# Reading an antibody interface on a toxin-antitoxin repressor

The surface covered by this antibody Fv consisted mostly of helix, with a short loop and part of a neighbouring strand. It belonged to the cytotoxic translational repressor of a toxin-antitoxin stability system from Desulfitobacteriaceae, possibly just one domain of that protein.

Target sequence: MNIVITTRAKKDLEKLDKATRNRVYLALEHFVAGQRVDIKKLRGSENYRIRVGECRVIIDISKQTVTVYTFRVLHSKEAYDK

Starting Fv: VH: QVQLQESGAEVMKPGASVKISCKATGYTDNGYVMEWMKQRPGGGLEYIGEIHVSLGGTYYNEKFKGKATFTADTSSNTAYMQLSSLTSEDSAVYYCARNDLRGEYWGQGTTLTVSS VL: DIELTQSPATLSVTPGDSVSLSCRASQSVGKQPHWYQQKSHEPPRLLIKYVNQLESGIPSRFSGSGSGTDFTLSINSVETEDFGMYFCGQDGNGSFTFGGGTKLEIK

Predicted structure:
Amino acid sequence: MNIVITTRAKKDLEKLDKATRNRVYLALEHFVAGQRVDIKKLRGSENYRIRVGECRVIIDISKQTVTVYTFRVLHSKEAYDK
Amino acid sequence: QVQLQESGAEVMKPGASVKISCKATGYTDNGYVMEWMKQRPGGGLEYIGEIHVSLGGTYYNEKFKGKATFTADTSSNTAYMQLSSLTSEDSAVYYCARNDLRGEYWGQGTTLTVSS
Amino acid sequence: DIELTQSPATLSVTPGDSVSLSCRASQSVGKQPHWYQQKSHEPPRLLIKYVNQLESGIPSRFSGSGSGTDFTLSINSVETEDFGMYFCGQDGNGSFTFGGGTKLEIK
Repeated sequence: MNIVITTRAKKDLEKLDKATRNRVYLALEHFVAGQRVDIKKLRGSENYRIRVGECRVIIDISKQTVTVYTFRVLHSKEAYDK
Repeated sequence: QVQLQESGAEVMKPGASVKISCKATGYTDNGYVMEWMKQRPGGGLEYIGEIHVSLGGTYYNEKFKGKATFTADTSSNTAYMQLSSLTSEDSAVYYCARNDLRGEYWGQGTTLTVSS
Repeated sequence: DIELTQSPATLSVTPGDSVSLSCRASQSVGKQPHWYQQKSHEPPRLLIKYVNQLESGIPSRFSGSGSGTDFTLSINSVETEDFGMYFCGQDGNGSFTFGGGTKLEIK
């Protein structure tokens, strides 16, 4: 399984602190290896999100390629939602 | 056991570019984060940034944006850092390092001297 | 970014002395910092992570303590192999940053 990180996702990654970046990398490594991750399909979209603490990794899964579109950090108000 | 081998010392002219390599051996996992540090004469350490060698994600410390560029070749298990538009301020020892759940590993360092 | 200030800059001791090295953060860093040793012509080596967690293979004469903004690396009964540079570093808040170092040298 191939992973492509978009220009948008690279910029978002740069905004995360190092501890959060490391956790995101680990979650993506697990996903590529077929291991369990907190993944859900986004409502009204063909995209998925992988949850990593306060961060959501928004991805598209095509036949052979996973495209990482963006990393979204939940602010305090959103952190209380399920 | 993981070992990191960096490319040899470089002497460069101002304005040139250099590419430092860091080859990992003894590793059985498919992905890891390679970190890069700069150590100036006098001992000060600075974090340049990192690359995830298989995922391709990068982070650059703001101070090094436009100066450093990271790439990786998963088939040879080698990470690279290119430094562009060299000046005397770039003269330093450069380390690659891995710090993950499997342990901490450092390369031996690459000494870069930029002189006219 | 968080600034880490180490003191003293140089510490001259005789083998067998016990010493303490200071690292002060510009703001609270929680369960940071980490401590590194660097001997002449070698890369840094991690000694202690997360304030007080001794890394595997590091002698028990090394210990860490502190909270808030003030942190200490202690070496009980310095051995000749302990001379070199010591750095504190933090990677939990903002960018990865290091202190300026303390040189431990023979008196």

All structures and outcomes here were computed, so they reflect a model's view of the interface and no measurement of binding. HC and LC denote the binder's heavy and light chains, numbered sequentially along each chain instead of by an antibody scheme. Each variant was built on, and compared with, the best design up to that point, called the reference.

At the start, HC E35, E50 and K65 formed salt bridges with target K18, R21 and E14, respectively. HC V33 and H52 lay against target Y25, and H52 also hydrogen-bonded to target E29.

## The aromatic residues near target R21 and K18

The first mutation was HC Y to W at position 59, in CDR-H2, where the tyrosine had rested against target E14 and R21. By the model, this variant was less likely to bind. It yielded no reliable placement on the target, so its new contacts were unknown. A flat ring can cover the hydrocarbon stems of charged side chains, but the wider indole may have been too bulky for this space.

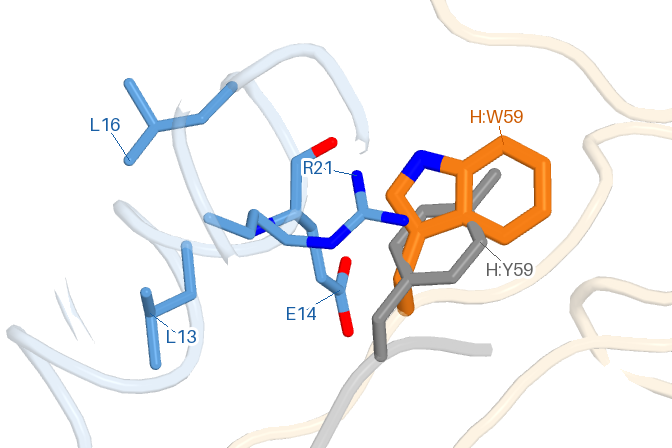
HC Y to W at position 59 near target L13, E14, L16 and R21, with the old side chain in gray, the new one in orange and target residues in blue. Dashes in these pictures mark polar contacts in a single prediction; the text counts only contacts that most of the models share.

In CDR-L3, the phenylalanine lying against target K18 was replaced by LC F to Q at position 96. The model judged the result less likely to bind and could not settle on a bound arrangement. Lysine carries its charge at the end of a long nonpolar stem, and a flexible, polar glutamine probably made a poorer cover for that stem than a phenyl ring.

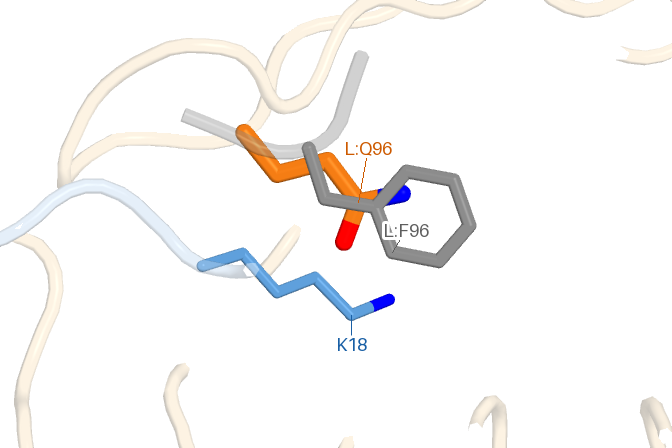
LC F to Q at position 96, beside target K18.

LC F to Y at position 96 kept the ring that had touched target K18 and added a hydroxyl. This variant also came out less likely to bind, with no dependable pose to inspect. The hydroxyl may have lacked room or a hydrogen-bonding partner. Together, the two replacements suggested a preference for a wholly nonpolar side chain here.

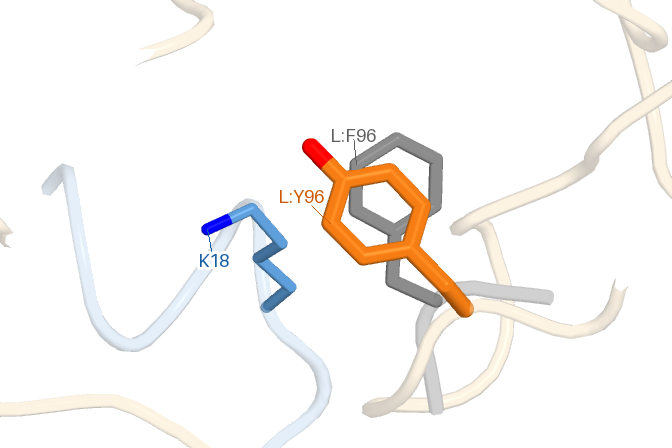
LC F to Y at position 96, beside target K18.

## CDR-H2 along the strand and helix

HC L to T at position 55 changed a leucine that had nestled among target I3, Y25 and L28, where the strand met the helix. Binding became far less likely, by the model, and the variant's position on the target was uncertain. Threonine is shorter, branches close to the backbone and carries a hydroxyl, so it probably could not cover this hydrophobic patch as leucine had.

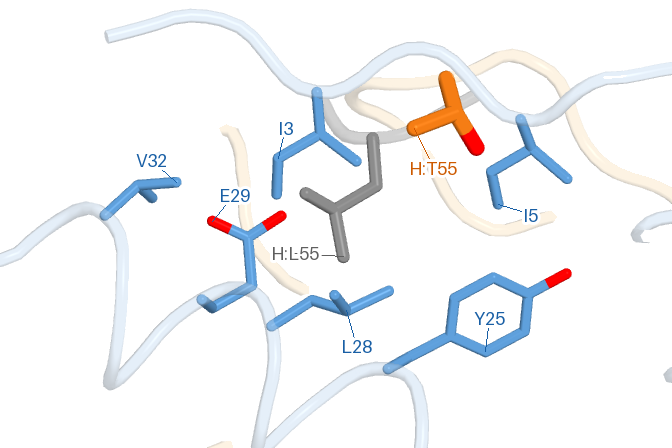
HC L to T at position 55, among target I3, I5, Y25, L28, E29 and V32.

Next door, HC G to L at position 56 put a side chain on a residue with no consistent target contact. The model rated this variant less likely to bind and gave no trustworthy complex. Contacts did not explain the loss. Glycine tolerates backbone angles that other residues resist, so the loop may have needed it to turn.

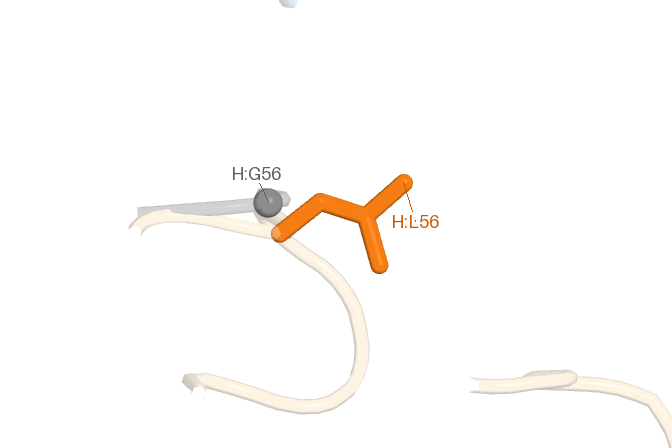
HC G to L at position 56, with no target residue near enough to be drawn.

HC Y to S at position 59 removed the ring that had lain across target E14 and R21. The variant was far less likely to bind, according to the model, which could not place it with confidence. Serine presumably left much of that surface uncovered. Considered with the tryptophan result, this suggested that the site needed a substantial side chain but had an upper size limit.

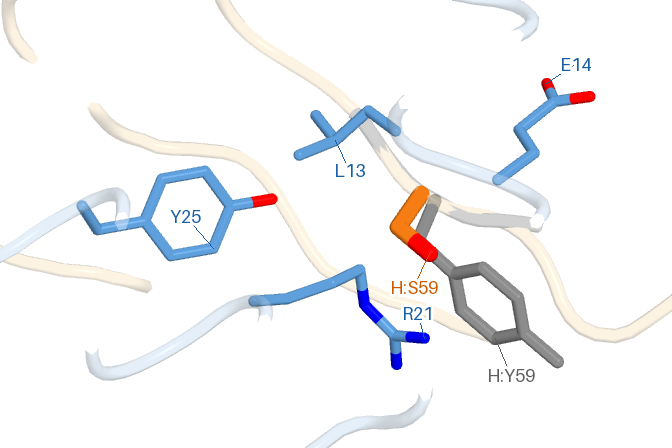
HC Y to S at position 59, with the variant overlaid on the earlier design's pose near target L13, E14, R21 and Y25.

## CDR-H1 and CDR-H2 around the helix

In CDR-H1, HC G to A at position 31 added a methyl group where glycine had only grazed target E29. The modelled likelihood of binding stayed about the same, and the starting design remained the reference. Alanine did settle against target E29, but so small a contact with a charged residue apparently added little.

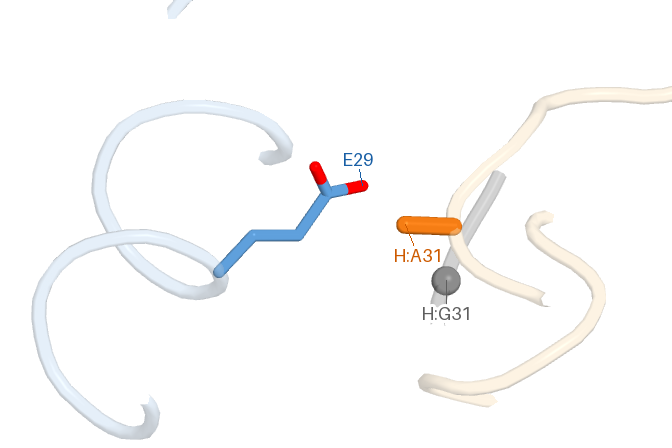
HC G to A at position 31, next to target E29.

HC G to F at position 57 altered a CDR-H2 glycine that had been just within reach of target I5, L13 and Y25. By the model, this variant was far more likely to bind, and it became the reference. The new ring lay against target I3, I5, Y25 and L28, spanning strand and helix.

The likely reason was that phenylalanine filled space over a hydrophobic patch that HC L55 had only partly covered. Burying nonpolar surface releases ordered water and adds close packing. Unlike its neighbour at HC position 56, this glycine already had nonpolar target side chains nearby for a larger residue to meet.

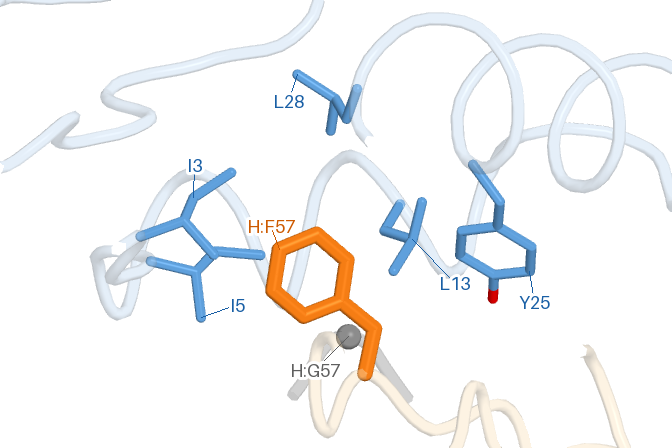
HC G to F at position 57, facing target I3, I5, L13, Y25 and L28.

With HC F57 in place, the next mutation was HC Y to N at position 32, a CDR-H1 site in only marginal contact with target E29. The model found this variant less likely to bind. Asparagine kept the same faint contact, which left the drop unexplained. The ring may have supported the antibody's own loop structure.

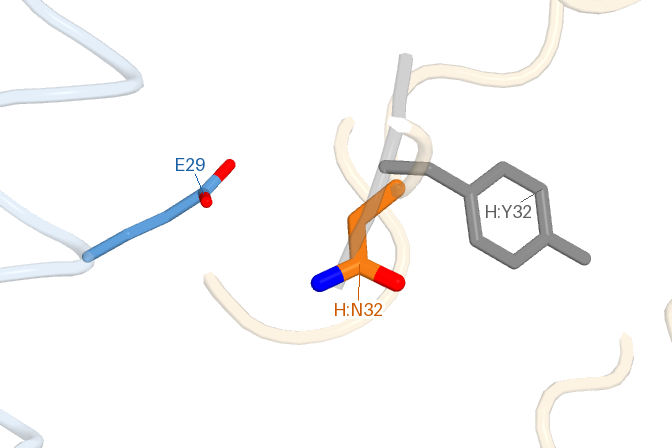
HC Y to N at position 32, near target E29.

## CDR-L3 and the target loop

LC N to G at position 93 removed a side chain that had just brushed target D17. This made the design more likely to bind, by the model, and it was carried forward as the reference alongside HC F57. The glycine only skimmed target K15, L16 and D17, but nearby LC D91 gained hydrogen bonds to the backbone of target K18 and A19. The benefit therefore seemed indirect, with a smaller, more flexible residue perhaps letting CDR-L3 seat better at the start of the helix.

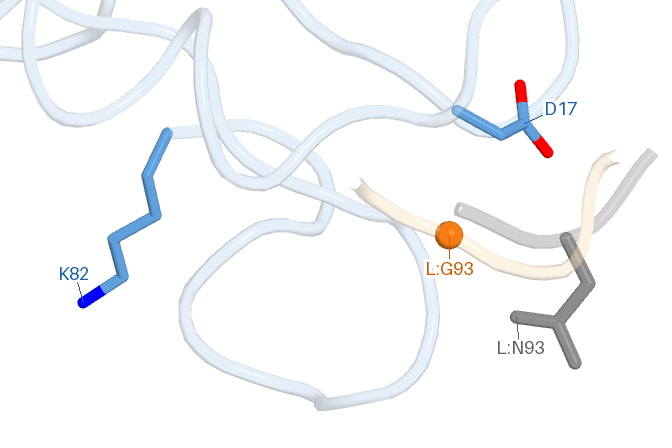
LC N to G at position 93, with target D17 and K82.

The adjacent glycine had made a backbone-to-backbone hydrogen bond with target L16, and it was changed by LC G to A at position 94. The outcome was a design less likely to bind in the model. Alanine's backbone bonded to target R21 instead, and the surroundings shifted. LC D91 and G93 gained backbone bonds to target A19 and K18, respectively, while D91 moved off target D17. HC E50 gained a salt bridge to target K18 but stopped resting against target Y25.

The methyl group may have pushed the loop out of a favourable shape. Whatever the cause, the new polar contacts did not compensate.

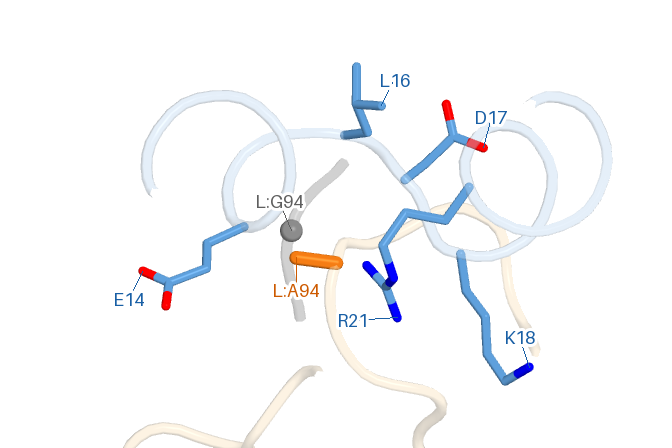
LC G to A at position 94, near target E14, L16, D17, K18 and R21.

LC D to E at position 91 lengthened an acid that had touched target D17 and K18, sitting close to the like charge of D17 while hydrogen-bonding to the backbone of target K18 and A19. The model considered the variant less likely to bind. Glutamate lay against target K18 and formed a salt bridge with it, but the backbone bonds were gone.

Backbone NH groups at the start of a helix often lack partners, and a short carboxylate can cap them well. That fit was probably worth more than another salt bridge to a lysine already paired with HC E35.

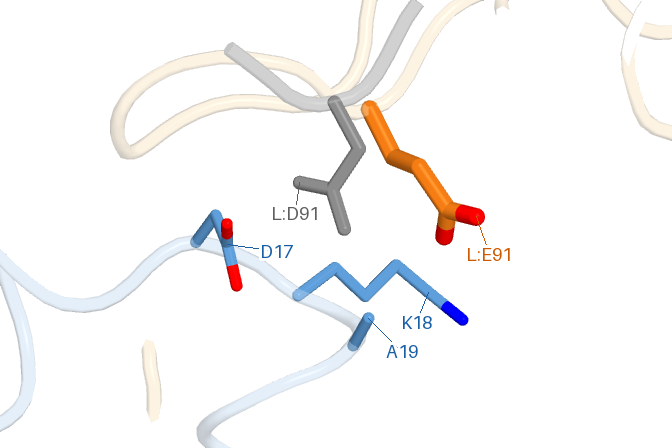
LC D to E at position 91, beside target D17, K18 and A19.

## HC positions beside target L13 and L26

HC T to I at position 58 changed a CDR-H2 residue that had scarcely reached target L13. By the model, the variant was about as likely to bind as the reference, and it was not kept. Isoleucine remained just as peripheral, so its hydrophobicity probably had little to act on. Elsewhere, HC L55 picked up target L28, HC F57 traded target I3 for F71, and LC D91 left target D17 and gained a backbone bond to target A19, all without net benefit.

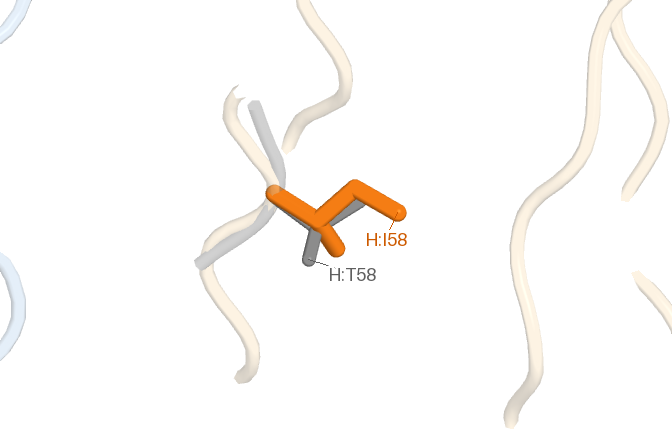
HC T to I at position 58, with no target residue close enough to be shown.

In CDR-H3, HC L to G at position 101 deleted a side chain in slight contact with target L26. The model's assessment hardly moved, and the reference stayed. Glycine made no lasting target contact, while the backbone of HC G31 gained a hydrogen bond to target E29. The leucine seemed to have contributed little.

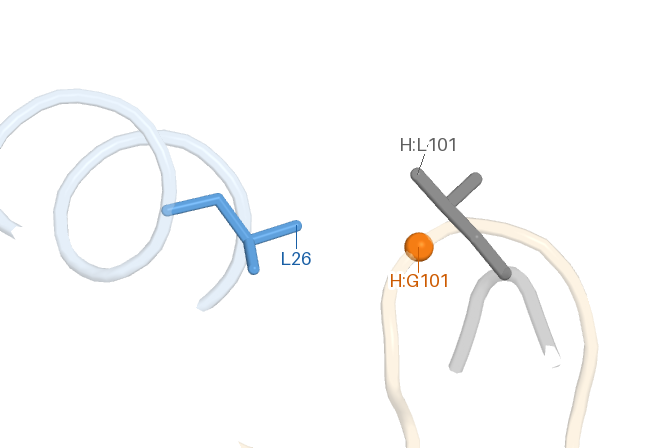
HC L to G at position 101, near target L26.

HC Y to L at position 59 put an aliphatic side chain where the ring had covered target E14 and R21. This variant proved neither more nor less likely to bind, by the model, and was not adopted. Leucine kept both contacts and reached target L13. HC L55 gained target L28, while HC Y47 and E50 lost their packing with target K18 and Y25, respectively, and LC D91 no longer sat close to the charge of target D17.

Although tested on a later reference than tryptophan and serine, leucine suggested that suitable nonpolar bulk mattered more here than aromaticity.

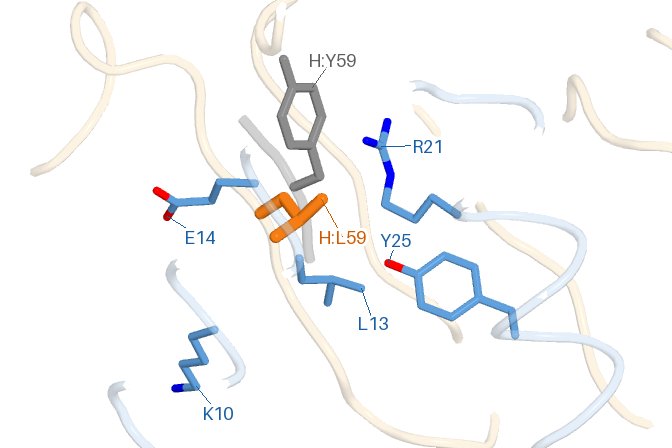
HC Y to L at position 59, among target K10, L13, E14, R21 and Y25.

## What the predictions favored on this surface

The best design overall combined HC G to F at position 57 with LC N to G at position 93. By the model, it was far more likely to bind than the starting Fv, although its predicted interface was only moderately confident.

Final Fv: VH: QVQLQESGAEVMKPGASVKISCKATGYTDNGYVMEWMKQRPGGGLEYIGEIHVSLGFTYYNEKFKGKATFTADTSSNTAYMQLSSLTSEDSAVYYCARNDLRGEYWGQGTTLTVSS VL: DIELTQSPATLSVTPGDSVSLSCRASQSVGKQPHWYQQKSHEPPRLLIKYVNQLESGIPSRFSGSGSGTDFTLSINSVETEDFGMYFCGQDGGGSFTFGGGTKLEIK

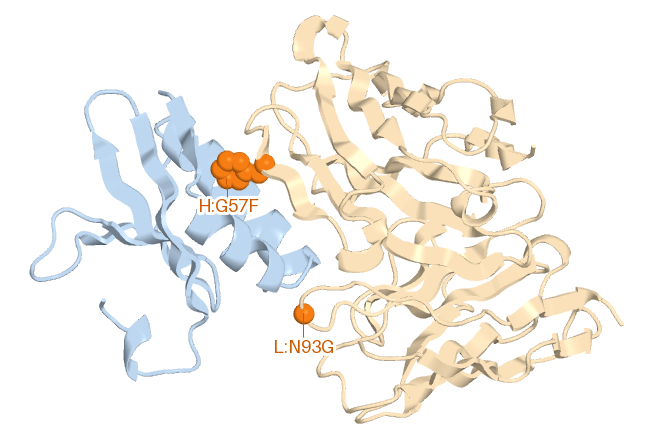
The final complex, with the target in pale blue, the binder in pale orange and side chains that differ from the start as orange spheres.

Above all, the predictions favored covering the target's hydrophobic I3, I5, Y25 and L28 patch, with leucine at HC 55 and phenylalanine at HC 57. Against target E14 and R21, HC 59 suited tyrosine or leucine, and against target K18, LC 96 suited phenylalanine. Near the target loop, they favored glycines at LC 93 and 94 and a short aspartate at LC 91 to meet the backbone. The salt bridges from HC E35, E50 and K65 and the contacts of HC V33 and H52 persisted, but those positions were never mutated.

The changes to avoid, by the model, were small polar residues at HC 55 or 59, tryptophan at HC 59, polar groups at LC 96, and a longer acid at LC 91. Replacing HC G56 or Y32 was also unfavorable despite their minimal target contact. Added hydrophobic bulk paid off only where it met the target's nonpolar patch.